Tuning a nanobody against DsrE

The target is the bacterial sulfur reduction protein DsrE: MKLAVILTKPPYGDVQAAEALRHSLGAVGDEIDLTMVLVDGGVLLSRKGQSQGETGYTNLGETLKDVVDMGGEVFADKTSLKECGLDVDDLIEGVQVVNGYDISERVRDADKTMIF

The starting binder is a nanobody (VHH) of 116 residues: EVQLVESGGGLVQPGRSLTLSCAASGFTVDEYFLGWYRQAPGKQRELVAAILKHLTYYADSVKGRFTISRDNAKNSIYLQMNSLRPEDTALYYCAAMEGSDRHFYWGQGTQVTVSS

Folding the sequences together gives this model.
Amino acid sequence: MKLAVILTKPPYGDVQAAEALRHSLGAVGDEIDLTMVLVDGGVLLSRKGQSQGETGYTNLGETLKDVVDMGGEVFADKTSLKECGLDVDDLIEGVQVVNGYDISERVRDADKTMIF
Amino acid sequence: EVQLVESGGGLVQPGRSLTLSCAASGFTVDEYFLGWYRQAPGKQRELVAAILKHLTYYADSVKGRFTISRDNAKNSIYLQMNSLRPEDTALYYCAAMEGSDRHFYWGQGTQVTVSS
């Protein structure tokens, strides 16, 4: 089974990023082929943290890295990254930068899609 | 050597509660993906609940009734099962996944039977 999880909202104070990660965690734990797609404000989830353990940078970013390590694929929309002022060097290791065509193909290929 | 030992299964009446425990050795539970899985007769094994660092996941069938927790001092994880139903009858497994190699370690399982 292939699951696409699309995150559109930033991780700041919004439950959408956490909810997207909860479903992604369930997918990788169930050995489901996971594709996370980060668009719009959602790309901010892939930004490297500035501090650990006590700041507004959250375990959500660390959890995203863990999802990648567990075999989930995570894609960040190139246009959205540019609009948010992020370069590839700002991203958590393993996050892949893709364009709209790549996103459309991967979402079309999924058996189920969830949008946050 | 990695070992996971489940306990706390048994026969309970519908609507009652039960707590499953999983004692881990050979690794520390604080950084691993930890999951409770169940397999009912004639069905595939399914992920019921998972925890990774601060993030939890629950299958829709148990959300609001089951709670996964971790006690790092005891190197253990727990599944609190409330409002048990006959369809929760299954062999329950504790599992852990080691990061990037995606290797699952499994316990032997503990039987939960919900019947009048």
């Amino acid at each position: 089974m292939k699951l696409a999880v699309i995150l559109t909202k930033p991780p700041y104070g919004d439950v959408q990023a956490a909810e997207a990660l909860r479903h992604s965690l369930g997918a990788v734990g169930d050995e489901i082929d996971l594709t996370m797609v980060l668009v719009d404000g959602g790309v901010l989830l892939s930004r490297k943290g500035q501090s650990q353990g006590e700041t507004g940078y959250t375990n959500l970013g660390e959890t995203l890295k863990d999802v990648v390590d567990m075999g989930g694929e995570v894609f960040a929309d190139k246009t959205s990254l540019k609009e948010c002022g992020l370069d590839v060097d700002d991203l958590i290791e393993g996050v892949q930068v893709v364009n709209g065509y790549d996103i459309s193909e991967r979402v079309r290929d999924a058996d189920k899609t969830m949008i946050f | 050597e990695v070992q996971l030992v489940e306990s706390g299964g048994g026969l309970v009446q519908p609507g009652r509660s039960l707590t499953l425990s999983c004692a881990a050795s050979g690794f520390t539970v604080d950084e691993y993906f930890l999951g409770w899985y169940r397999q009912a007769p004639g069905k595939q094994r399914e992920l019921v609940a998972a925890i990774l660092k601060h993030l939890t996941y629950y299958a829709d069938s148990v959300k609001g009734r089951f709670t996964i927790s971790r006690d790092n001092a005891k190197n253990s994880i727990y599944l609190q099962m409330n409002s048990l139903r006959p369809e929760d009858t299954a062999l329950y497994y504790c599992a852990a996944m080691e990061g990037s190699d995606r290797h699952f370690y499994w316990g032997q399982g503990t039987q939960v039977t919900v019947s009048s």

The site on DsrE is mostly helical. One stretch supplies Leu21, Arg22, Leu25, Gly26 and Gly29, and another places the acidic Glu62, Asp66 and Asp69 alongside Lys65 and Met70. The nanobody meets this surface with its three binding loops, CDR1 to CDR3, and the framework residues Tyr37 and Leu47. Numbering runs sequentially along each chain and follows no antibody scheme.

All structures and binding outcomes here come from computation, and none has been measured. Each mutant is built on the best design so far, called the parent, and compared with it.

If T56I is tested, it should come out far behind the parent. Thr56 in CDR2 hydrogen bonds to the target's Arg22, with both a backbone and a side-chain interaction. Isoleucine is similarly branched but has no hydroxyl, and a purely nonpolar group may be a poor neighbor for arginine. The mutant has no reliable modelled position on the target, so this reading rests on the parent's contacts.

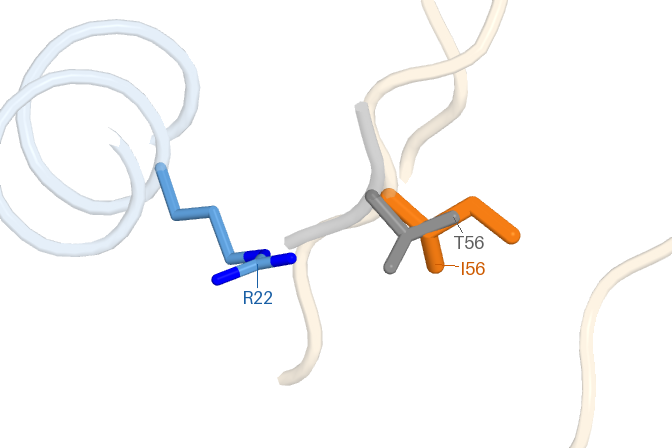
T56I beside the target's Arg22, with the old side chain in gray, the new one in orange and the target in blue. Only one of the repeated predictions is pictured each time, with dashes for its possible hydrogen bonds; a bond that most other predictions lack is treated as absent in the text.

In the G99N+S100T mutant, recognition of DsrE is predicted to be far poorer. Both positions lie in CDR3, where Gly99 only grazes the target's Asp69 and Met70, and Ser100 grazes Asp69. Such faint contacts do little to explain the loss. Added bulk may disturb the loop, but the mutant's placement is uncertain and neither mutation can be blamed alone.

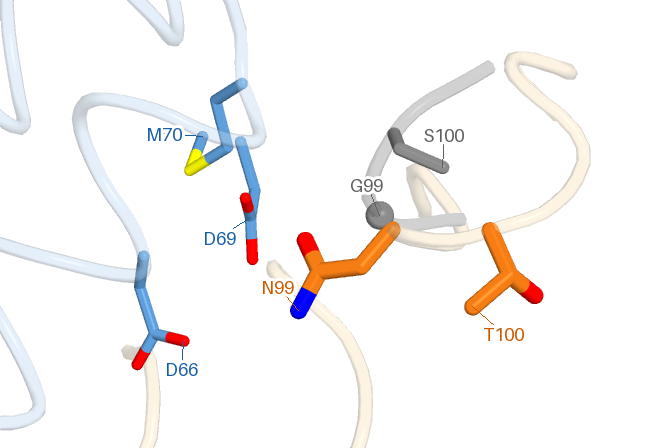
G99N+S100T laid onto the parent's pose, near the target's Asp66, Asp69 and Met70.

With L52N, the binder likely ranks far below the parent. Leu52 in CDR2 rests against the target's Leu25 and Asp66, spanning the two helical stretches. Asparagine is close to leucine in size, so the probable trouble is polarity: an amide pressed against Leu25 would give up water without gaining a hydrogen bond from that side chain.

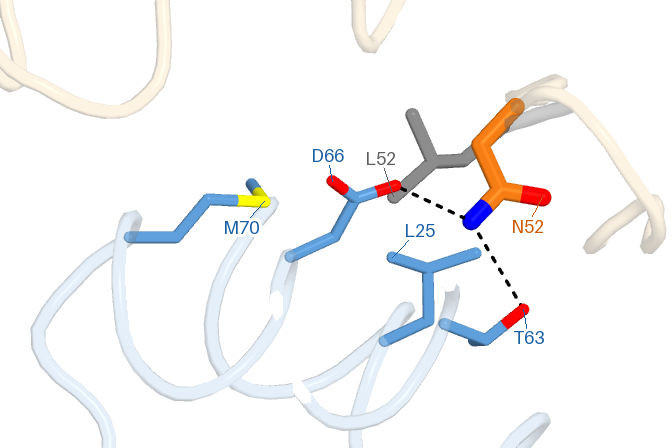
L52N among the target's Leu25, Thr63, Asp66 and Met70.

Put to the test, F33Y should finish behind the parent. Phe33 in CDR1 lays its ring on a nonpolar patch formed by the target's Leu25, Gly29 and Met70. Tyrosine keeps the ring and adds a hydroxyl, which may find neither room nor a partner there. No dependable bound structure emerges to settle which.

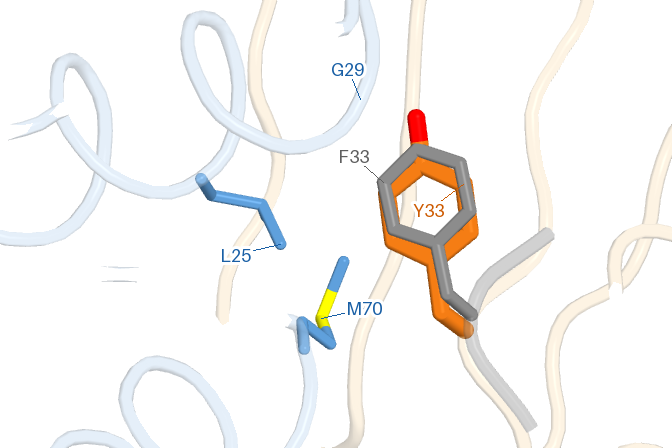
F33Y with the target's Leu25, Gly29 and Met70.

The L52D+S100T mutant is expected to recognize the target far less well. Aspartate puts a negative charge where the binder's Leu52 touches Leu25 and Asp66 of DsrE, plausibly trading a hydrophobic contact for repulsion. That fits the result with asparagine, although the CDR3 mutation near the target's Asp69 may share the blame.

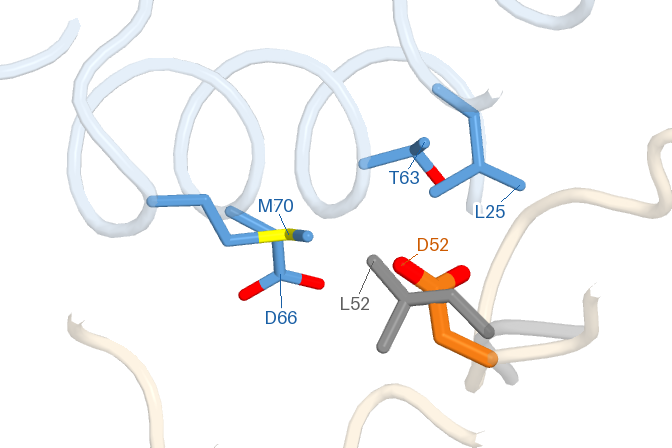
L52D overlaid on the parent's pose, with the target's Leu25, Thr63, Asp66 and Met70.

Carrying Y57D+S100K, the nanobody likely ranks far below the parent as a binder. Tyr57 in CDR2 lies against the target's Gly26, where the lack of a side chain lets a ring approach the helix closely. Aspartate is short and charged, and would cover that surface poorly. The binder's Ser100 has only a glancing contact with the target's Asp69 to lose, but this pair cannot separate the two effects.

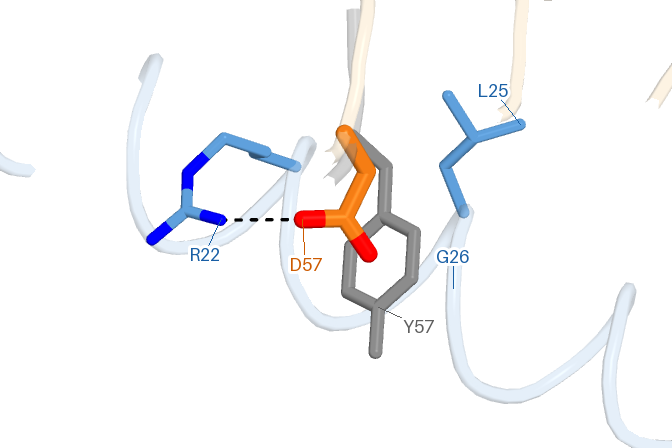
Y57D near the target's Arg22, Leu25 and Gly26.

If L55Y+T56I is tested, it should trail the parent by a wide margin. Leu55 in CDR2 nestles among the target's Leu21, Arg22 and Thr63, a space that a longer, rigid tyrosine might not fit. However, T56I alone already brings a large predicted loss. All this mutant shows is that tyrosine at 55 does not rescue it.

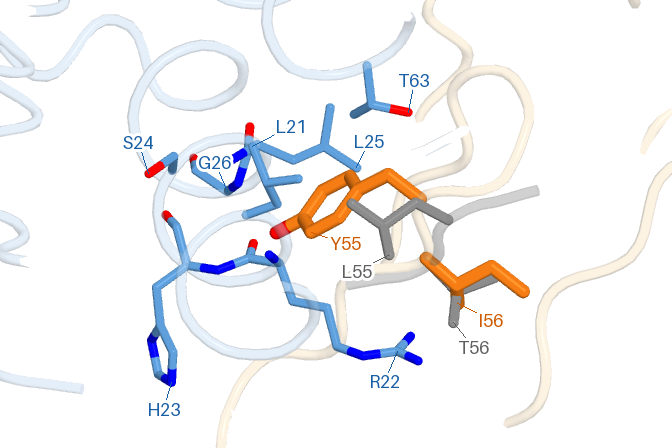
L55Y+T56I laid onto the parent's pose, beside target residues Leu21 through Gly26 and Thr63.

In the G99H mutant, predicted recognition of the target is better. Where glycine only brushes DsrE, histidine settles against its Asp66, Asp69 and Met70. The imidazole ring seems suited to this mixed surface, offering a flat face for methionine and polar edges compatible with the acids. G99H is carried forward into the new parent.

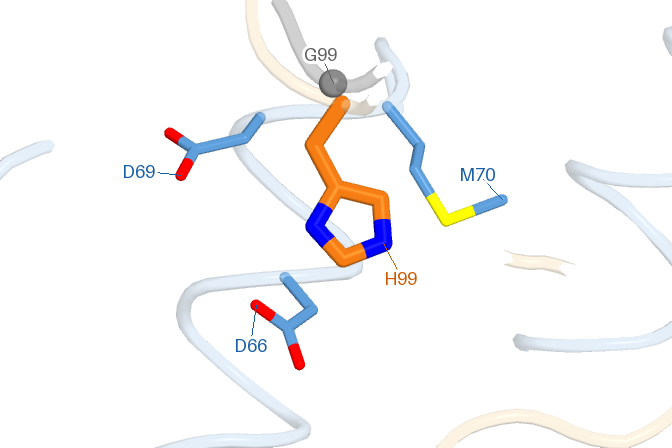
G99H with the target's Asp66, Asp69 and Met70.

With L52R, the binder likely falls far below this new parent. Arginine could in principle pair with the target's Asp66, but it also brings a long, charged side chain to the spot where leucine meets the target's Leu25, and no convincing complex is predicted. Neutral polar, negative and positive replacements all fare badly, suggesting that the hydrophobic fit is what matters at 52.

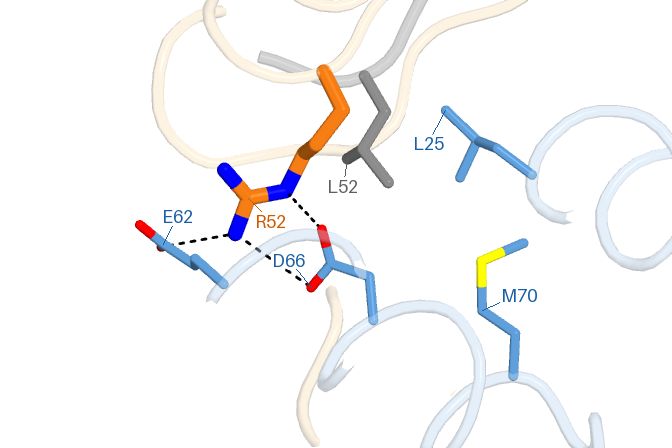
L52R among the target's Leu25, Glu62, Asp66 and Met70.

A test of H99N should place it behind the parent. Asparagine can mimic some of histidine's hydrogen bonding, but it has less surface to lay against the target's Asp66, Asp69 and Met70. The new contacts cannot be read reliably. Still, the comparison suggests that the ring offers something beyond polarity, and His99 stays.

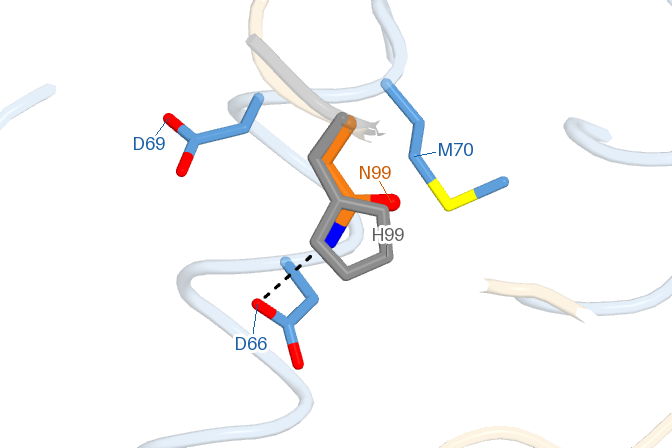
H99N beside the target's Asp66, Asp69 and Met70.

For R102N, computed recognition of DsrE is far poorer. In the parent, Arg102 of CDR3 hydrogen bonds to the backbone of the target's Asp69 and lies along Met70 and Gly71. A helix ends here, and the exposed carbonyls at such an end are good partners for arginine. Asparagine can also donate hydrogen bonds but is probably too short to reach.

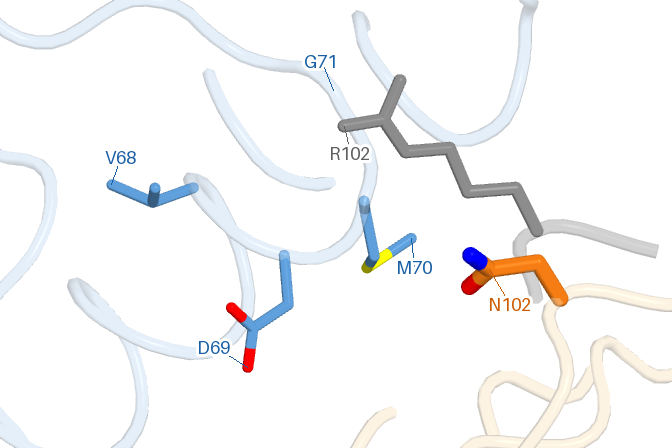
R102N overlaid on the parent's pose, with the target's Val68, Asp69, Met70 and Gly71.

With R102V, the nanobody likely ranks far beneath the parent. A hydrophobic residue is a reasonable neighbor for the target's Met70, but valine is short and its side chain cannot bond to the backbone of the target's Asp69. A small nonpolar group apparently does not replace what arginine provides.

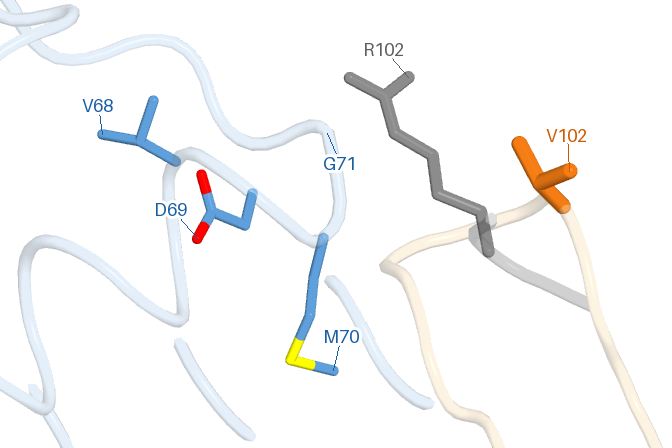
R102V laid onto the parent's pose, near target residues Val68 through Gly71.

If R102S is tested, it should land far behind the parent. Serine has a hydroxyl but little of arginine's reach toward the target's Asp69, Met70 and Gly71. None of the three replacements gives a well-defined complex. Each removes both length and positive charge, so either property, or both, may be needed.

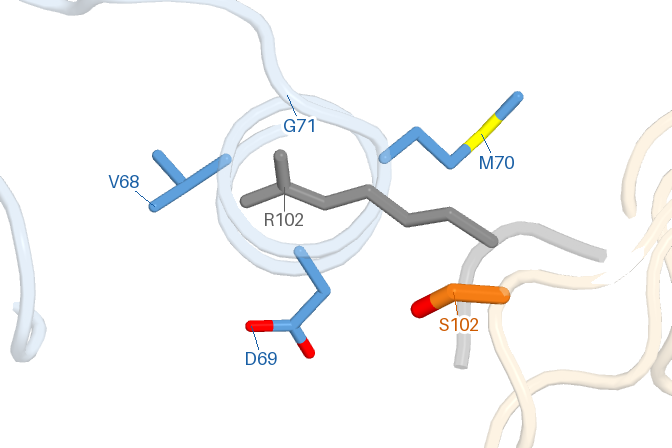
R102S in the parent's pose, beside the target's Val68, Asp69, Met70 and Gly71.

In the T56E mutant, recognition is predicted to remain about the same. In the current parent, Thr56 holds the target's Arg22 through a backbone hydrogen bond only, and glutamate keeps it without adding a salt bridge. Elsewhere, the binder's His99 loses contact with the target's Asp66. Set beside T56I, this suggests that the position accepts a polar replacement more readily than a greasy one. The parent keeps Thr56.

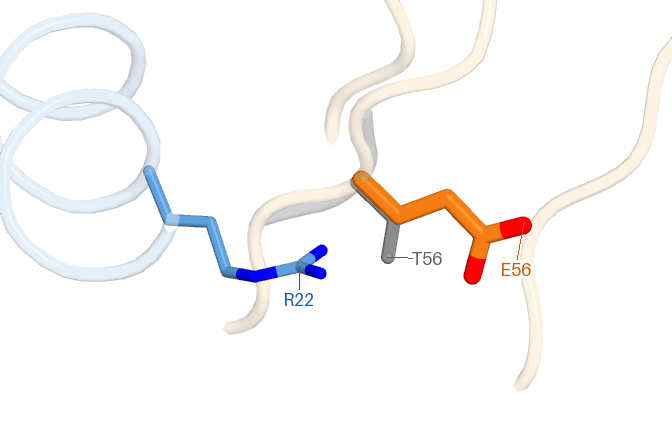
T56E next to the target's Arg22.

With F33E, the binder likely ranks far below the parent. Glutamate removes the CDR1 ring that covers the target's Leu25, Gly29 and Met70 and puts a charge on that nonpolar patch. The predicted loss is larger than with tyrosine, consistent with a need for both an aromatic shape and a hydrophobic surface.

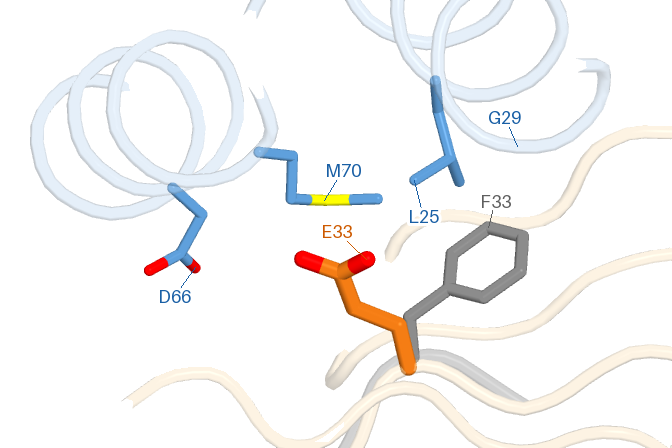
F33E laid onto the parent's pose, with the target's Leu25, Gly29, Asp66 and Met70.

If K53R+H54L is tested, it should come out ahead of the parent. Lys53 in CDR2 already forms salt bridges with the target's Glu62 and Asp66. Arginine preserves both and also packs against Glu62, perhaps helped by its broad guanidinium group. Next door, His54 hardly reaches the target's Thr58, whereas Leu54 rests on the target's Asn59. Either change could account for the gain, and both are carried forward.

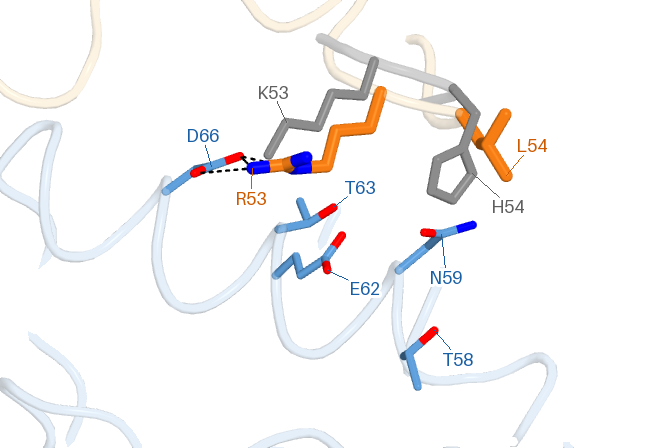
K53R+H54L with the target's Thr58, Asn59, Glu62, Thr63 and Asp66.

In the R53Y mutant, modelled recognition is far poorer. Tyrosine is large and can hydrogen bond, but it has no positive charge to pair with the target's Glu62 and Asp66. Lysine and arginine both give well-defined complexes while tyrosine does not, which points to salt bridging as the main job of position 53.

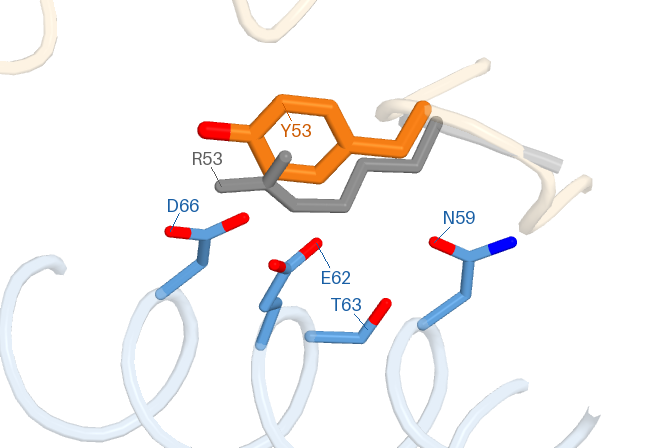
R53Y overlaid on the parent's pose, near the target's Asn59, Glu62, Thr63 and Asp66.

With S100K, the nanobody likely ranks above the parent. Ser100 has no consistent contact with DsrE, while lysine reaches the target's Asp69 and forms a salt bridge. That seems to outweigh two costs: the target's like-charged Lys65 is close by, and the binder's His99 no longer lies against Asp69. S100K is kept, and its result suggests that Y57D was the harmful half of the earlier pair, though the parent has changed since.

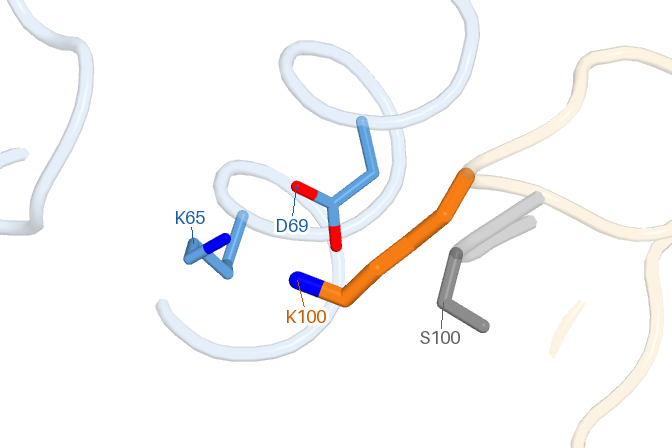
S100K with the target's Lys65 and Asp69.

A test of D101S should put it ahead of the parent. Neither aspartate nor serine at this CDR3 position makes a lasting contact with the target, so the contacts do not explain the gain. Removing a negative charge from a loop that faces an acidic surface may help, as might a change in loop shape. D101S is carried forward.

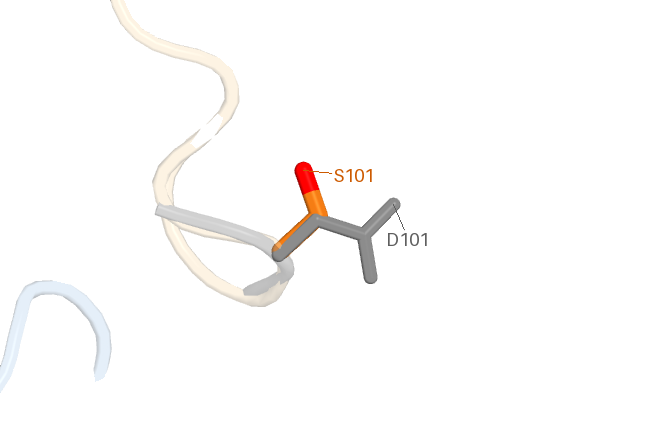
D101S, with no target residue close enough to be drawn.

The best design combines K53R+H54L+G99H+S100K+D101S and is predicted to bind far better than the start, with a confidently modelled interface. Its sequence is: EVQLVESGGGLVQPGRSLTLSCAASGFTVDEYFLGWYRQAPGKQRELVAAILRLLTYYADSVKGRFTISRDNAKNSIYLQMNSLRPEDTALYYCAAMEHKSRHFYWGQGTQVTVSS

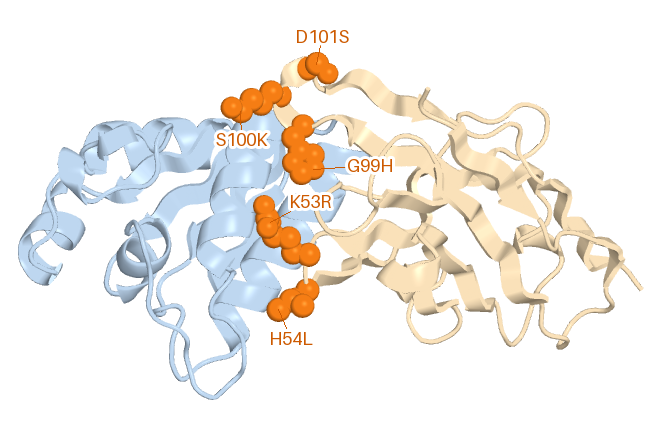
The whole final complex, with the target in pale blue, the binder in pale orange and the side chains that differ from the start as orange spheres.

Against this face of DsrE, the predictions favor a hydrophobic center. The binder's Phe33 and Leu52 cover the patch around the target's Leu25, and every more polar replacement tried there loses ground. The binder's Leu47, Leu55, Tyr57 and Met97 extend the packing, and its Tyr37 bonds to the backbone of the target's Gly29, though none of these is varied alone.

Toward the target's acidic helix, the predictions favor long, positive side chains on the binder: Arg53 facing Glu62 and Asp66, Lys100 beside Asp69, and Arg102 at the helix end. Individual pairings are less certain, since in the final model Lys100 touches Asp69 without a salt bridge. The predictions also favor histidine at 99, serine over aspartate at 101, and a polar residue at 56. The changes to avoid are added polarity or charge at 33 and 52, isoleucine at 56, loss of the positive charge at 53, and a short, neutral side chain at 102.